# Antibody substitutions against a HigA family antidote protein

This site poses a mixed chemical problem: a binder must cover hydrophobic side chains while accommodating nearby glutamates, arginines and exposed loop backbone. The target was a HigA family addiction module antidote protein from Chitinophagaceae, and the binder was an antibody Fv. All structures and binding outcomes here were computed, not measured.

Target sequence: MKTANDITPTHIFHPGVVLGEEIEYRKLTRRSVAKDMGISATVLSEIISGRRNITTATAIKIESALGINALFFLNMQVRYEYYKAKEQMKKTAA

Starting design: VH: QVQLVQSEAEVKKPGSSVKVSCKASGGTFNKTAISWVRQAPGQGLEWMGGIITFLGFPNYAQKFQGRVTITADKSTSTAYMELSSLRSEDTAVYYCARGDRSKPYVFPGELHYWGQGTLVTVSS VL: DIQMTQSPSSLSASVGDRVTITCRASQSVKNYLNWYQQKPGKAPKLLIYAASSLQSGVPSRFSGSGSGTDFTLTISSLQPEDFATYYCQQSFSNILTFGQGTKVEIK

Numbering is sequential along each chain. Binder residues carry VH or VL, and residues without a prefix belong to the target. Each design was made from the incumbent, the best design up to that point.

## 1. VH G109H

VH G109H ranked better than the starting design and became the incumbent. The CDR-H3 glycine had made no steady contact, whereas histidine hydrogen-bonded to E22 and lay against E22 and Y25. These additions apparently outweighed losses elsewhere, including the salt bridges from VH R101 to E22 and VH K103 to E21.

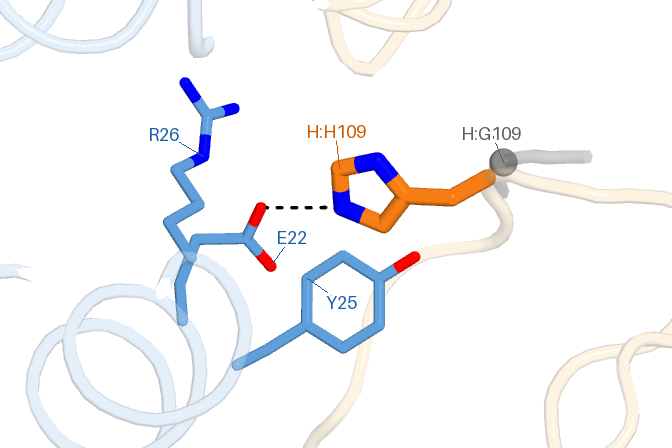
VH G109H beside E22, Y25 and R26, with the old side chain gray, the new one orange and target residues blue. Only one of the repeated predictions is pictured each time, with dashes for its possible hydrogen bonds; the text goes by what most predictions agree on, which may be fewer bonds.

## 2. VL Y32F

VL Y32F left predicted binding about the same and was not kept. In CDR-L1, phenylalanine preserved the tyrosine's contact with R26 and also reached Y25, suggesting that the hydroxyl contributed little.

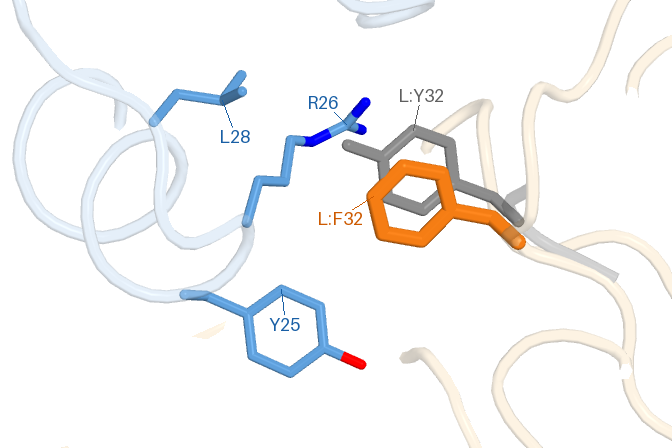
VL Y32F beside Y25 and R26.

## 3. VL F92W

VL F92W was predicted to improve binding and was carried forward. This CDR-L3 position kept its backbone hydrogen bond to R26 and its contacts with A65, L66 and G67, while the larger indole also rested against R26. The broader coverage may explain the gain, which came although VL K30 lost its hydrogen bond to the A65 backbone.

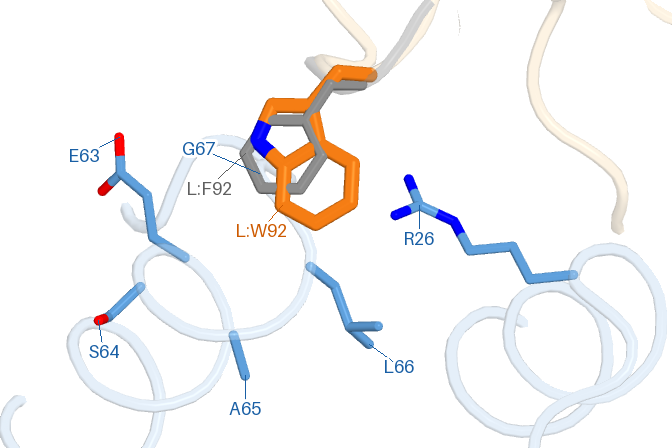
VL F92W beside R26, A65, L66 and G67.

## 4. VH L55M

VH L55M ranked level with the incumbent, so leucine stayed. The CDR-H2 leucine had touched F13, and the longer methionine reached V18 and M76 as well. The extra hydrophobic contact brought no evident benefit.

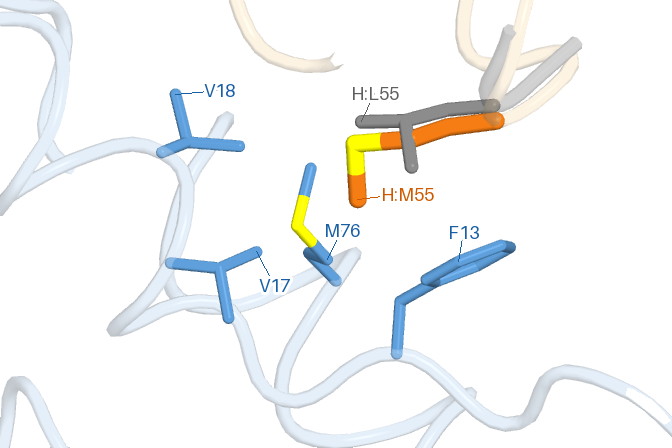
VH L55M beside F13, V18 and M76.

## 5. VH L55Q and VL S93I

Together, VH L55Q and VL S93I produced a large predicted loss and were discarded. Glutamine gave up the F13 contact and made a backbone hydrogen bond to R79. In CDR-L3, isoleucine touched G67 but lacked the serine hydroxyl that had bonded to that residue's backbone. Either substitution could have been responsible.

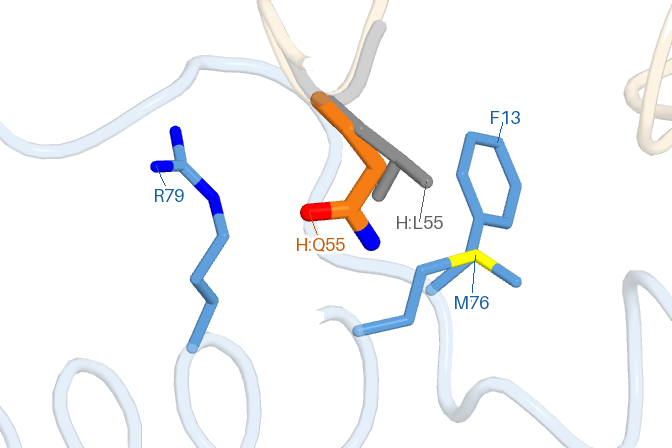
VH L55Q near F13, M76 and R79, with the old binder overlaid on the new pose.

## 6. VH F54Q and VH F57T

Pairing VH F54Q with VH F57T made little difference to the ranking, and neither was retained. Glutamine only grazed F13, where phenylalanine had packed. Threonine held on to F72 but lost N75, M76 and R79. A new salt bridge from VH K103 to E24 may have compensated, but the contacts did not clearly explain why both CDR-H2 rings could go.

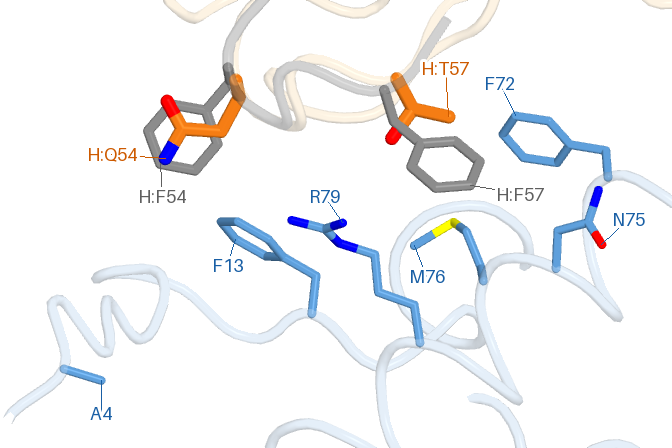
VH F54Q and VH F57T near F13, F72, N75, M76 and R79.

## 7. VH V106G and VL W92F

VH V106G with VL W92F was predicted to bind about as well as the incumbent, which stood. Valine and glycine alike scarcely reached E21 from CDR-H3. Restoring phenylalanine gave up the packing against R26, while VL K30 regained its bond to A65. Given design 3, the reversion might have been costly, and the contacts did not show whether glycine offset it.

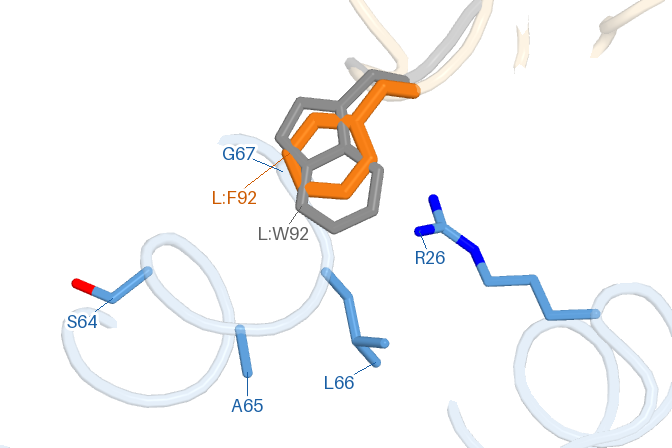
VL W92F beside R26, A65, L66 and G67.

## 8. VH Y105G

VH Y105G was roughly neutral for predicted affinity and was not adopted. The CDR-H3 tyrosine had covered F13, V17, V18 and E21, whereas glycine merely brushed V18 and E21. VH I52 picked up contact with V18, perhaps making up part of the difference.

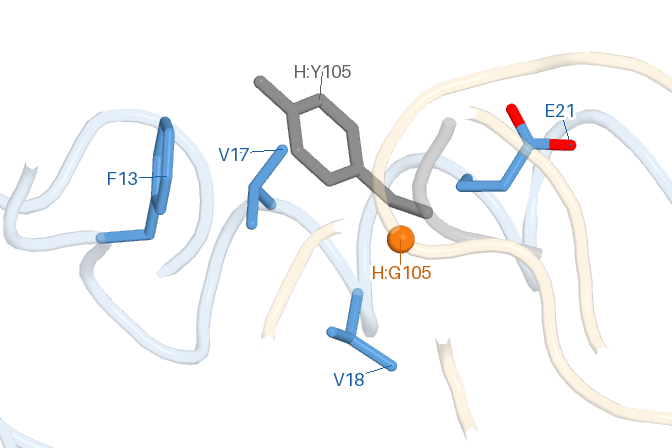
VH Y105G beside F13, V17, V18 and E21.

## 9. VL Y32Q

VL Y32Q was expected to reduce affinity sharply and was dropped. Glutamine still touched R26, although VH F54 lost contact with F13. Since phenylalanine had been tolerated here, the aromatic ring probably mattered, offering arginine a flat face that a flexible amide side chain could not match.

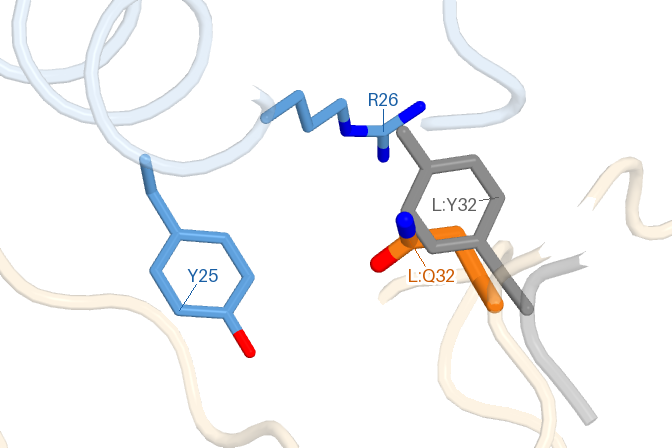
VL Y32Q beside Y25 and R26.

## 10. VL S93L

VL S93L ranked far worse, and serine stayed. Leucine packed against E63 and G67, and a bond between backbones replaced the serine's hydrogen bond to G67. VH N59 also lost contact with F72. This target loop seemed to prefer a small polar partner, which could also account for design 5.

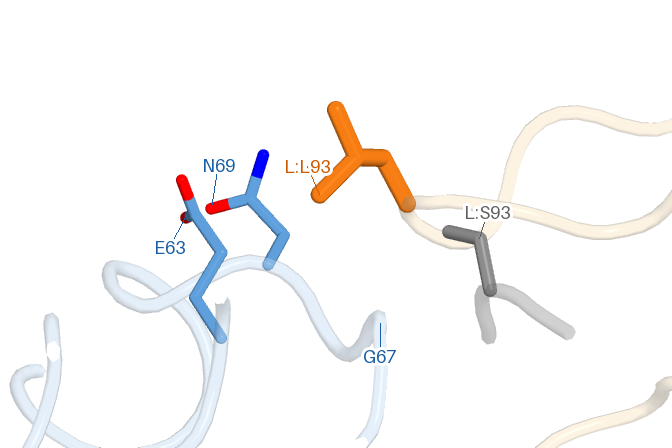
VL S93L beside E63, G67 and N69.

## 11. VH F57R

VH F57R was predicted to impair binding and was set aside. Of the phenylalanine's contacts with F72, N75, M76 and R79, arginine preserved only the packing against F72, and it brought a positive charge close to R79. Threonine had shed the same contacts in design 6 without a net penalty, so repulsion seemed the likelier cause.

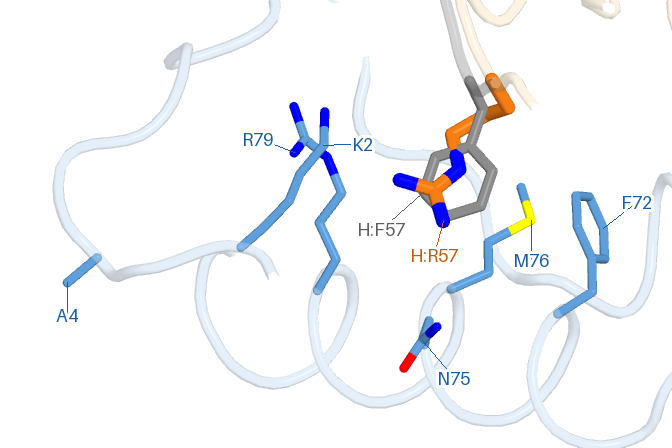
VH F57R beside F72, N75, M76 and R79.

## 12. VH F107S

The VH F107S design was expected to be a much weaker binder and was rejected. The CDR-H3 phenylalanine had sat among V18, E22, I68 and F72, while serine barely reached E22. Nearby, VH Y105 lost F13, V17 and V18. A substantial hydrophobic side chain here probably both covered the patch and positioned the loop.

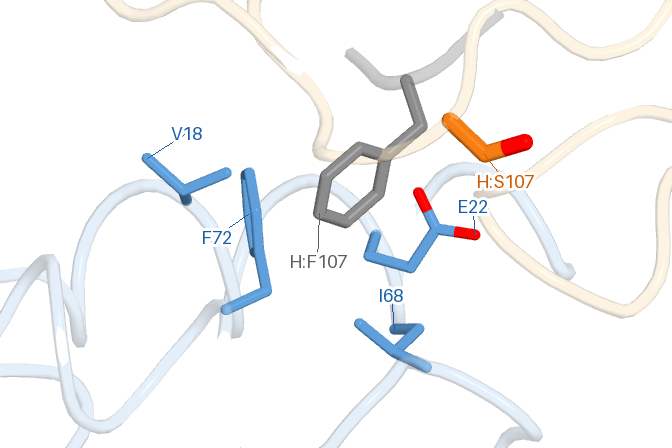
VH F107S beside V18, E22, I68 and F72.

## 13. VL N94V

VL N94V was a predicted loss, leaving the incumbent in place. Valine maintained the CDR-L3 asparagine's contact with I68, but its nonpolar side chain could not hydrogen-bond to the N69 backbone. That missing bond was a plausible cause.

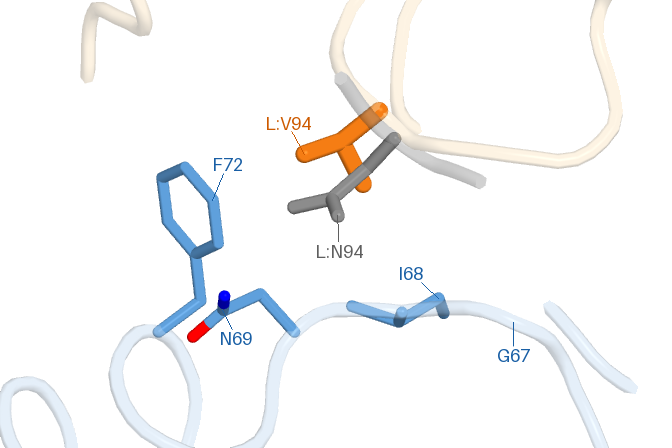
VL N94V beside I68 and N69.

## 14. VH Y105Q

VH Y105Q ranked about even with the incumbent and was not kept. Glutamine lay against Y25 instead of F13, V17, V18 and E21, and VH K31 gained a salt bridge to E21. As with glycine, the interface appeared able to adjust to losing this ring.

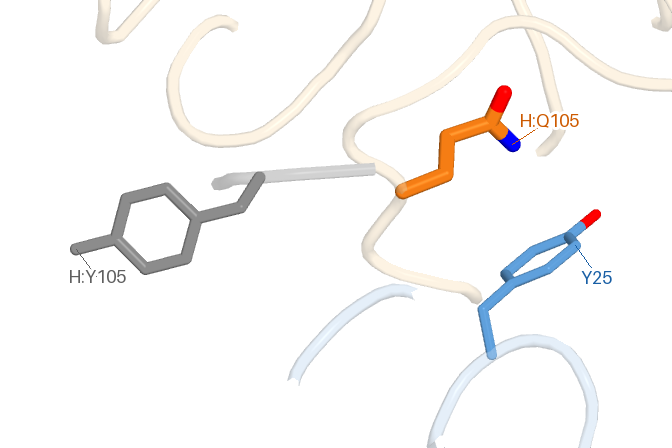
VH Y105Q near Y25, with the old binder overlaid on the new pose.

## 15. VH L55Y and VL W92Y

Combining VH L55Y and VL W92Y was predicted to impair binding severely, so both were dropped. The VH tyrosine traded packing against F13 for a hydrogen bond to its backbone and contact with M76. The VL tyrosine bonded to the A65 backbone but no longer packed against R26 or A65. The new bonds may not have repaid the lost packing, though neither substitution was tested alone.

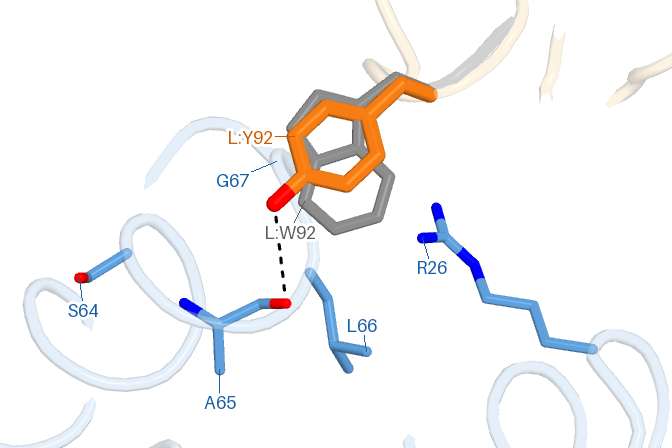
VL W92Y beside R26, A65, L66 and G67.

## 16. VL N94T

VL N94T ranked worse, and asparagine remained. Like valine, threonine touched I68 but made no hydrogen bond to the N69 backbone. Polarity alone seemed insufficient, perhaps because the bond needed the reach and geometry of the amide.

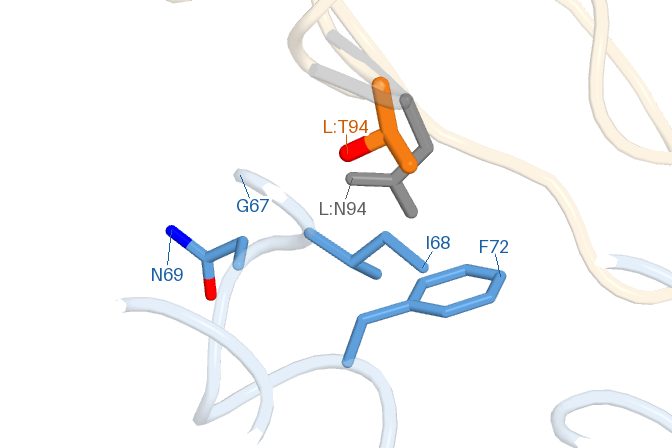
VL N94T beside I68 and N69.

## 17. VH Y105F and VH F107L

VH Y105F with VH F107L was expected to enhance affinity, and both were carried forward. The new phenylalanine kept the tyrosine's contacts with F13, V17 and V18 but not E21. Leucine retained V18, E22, I68 and F72, and VH I52 gained contact with V18. The pair may have fitted the hydrophobic patch more comfortably, but their contributions could not be separated.

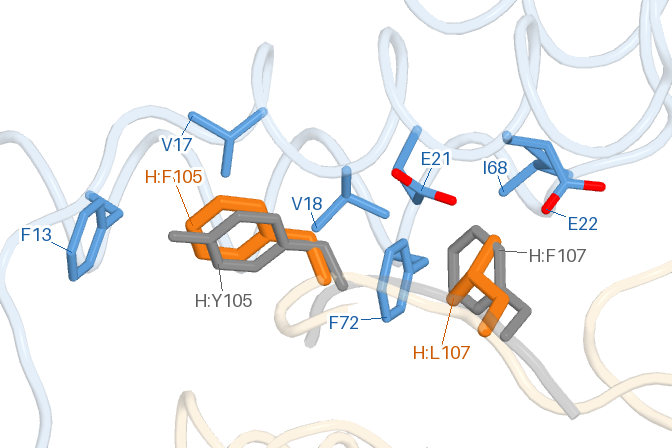
VH Y105F and VH F107L near F13, V17, V18, E22, I68 and F72.

## The final design

The best design overall combined VH Y105F, VH F107L, VH G109H and VL F92W. It ranked far better than the start, and its interface was predicted with confidence.

Final sequence: VH: QVQLVQSEAEVKKPGSSVKVSCKASGGTFNKTAISWVRQAPGQGLEWMGGIITFLGFPNYAQKFQGRVTITADKSTSTAYMELSSLRSEDTAVYYCARGDRSKPFVLPHELHYWGQGTLVTVSS VL: DIQMTQSPSSLSASVGDRVTITCRASQSVKNYLNWYQQKPGKAPKLLIYAASSLQSGVPSRFSGSGSGTDFTLTISSLQPEDFATYYCQQSWSNILTFGQGTKVEIK

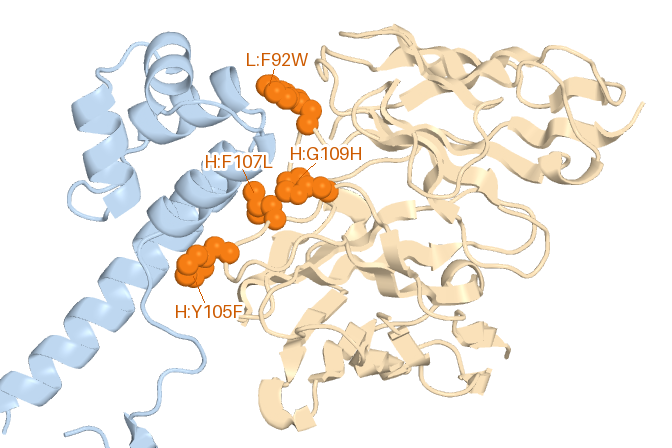
The final complex, with the target pale blue, the binder pale orange and side chains that differ from the start as orange spheres.

## What this target wants from a binder

In CDR-H3, the predictions favored a sizeable hydrophobic residue at VH 107, against V18, I68 and F72, and histidine at VH 109, against E22 and Y25. Around R26 they favored aromatic rings: tyrosine or phenylalanine at VL 32 and tryptophan at VL 92. The backbone of G67 and N69 was best served by hydrogen bonds from VL S93 and VL N94.

VH 105 was more permissive than its contacts suggested, and VH 55 accepted leucine or methionine. The predictions argued against serine at VH 107, glutamine at VL 32, aliphatic bulk at VL 93, short branched residues at VL 94, and positive charge at VH 57 beside R79.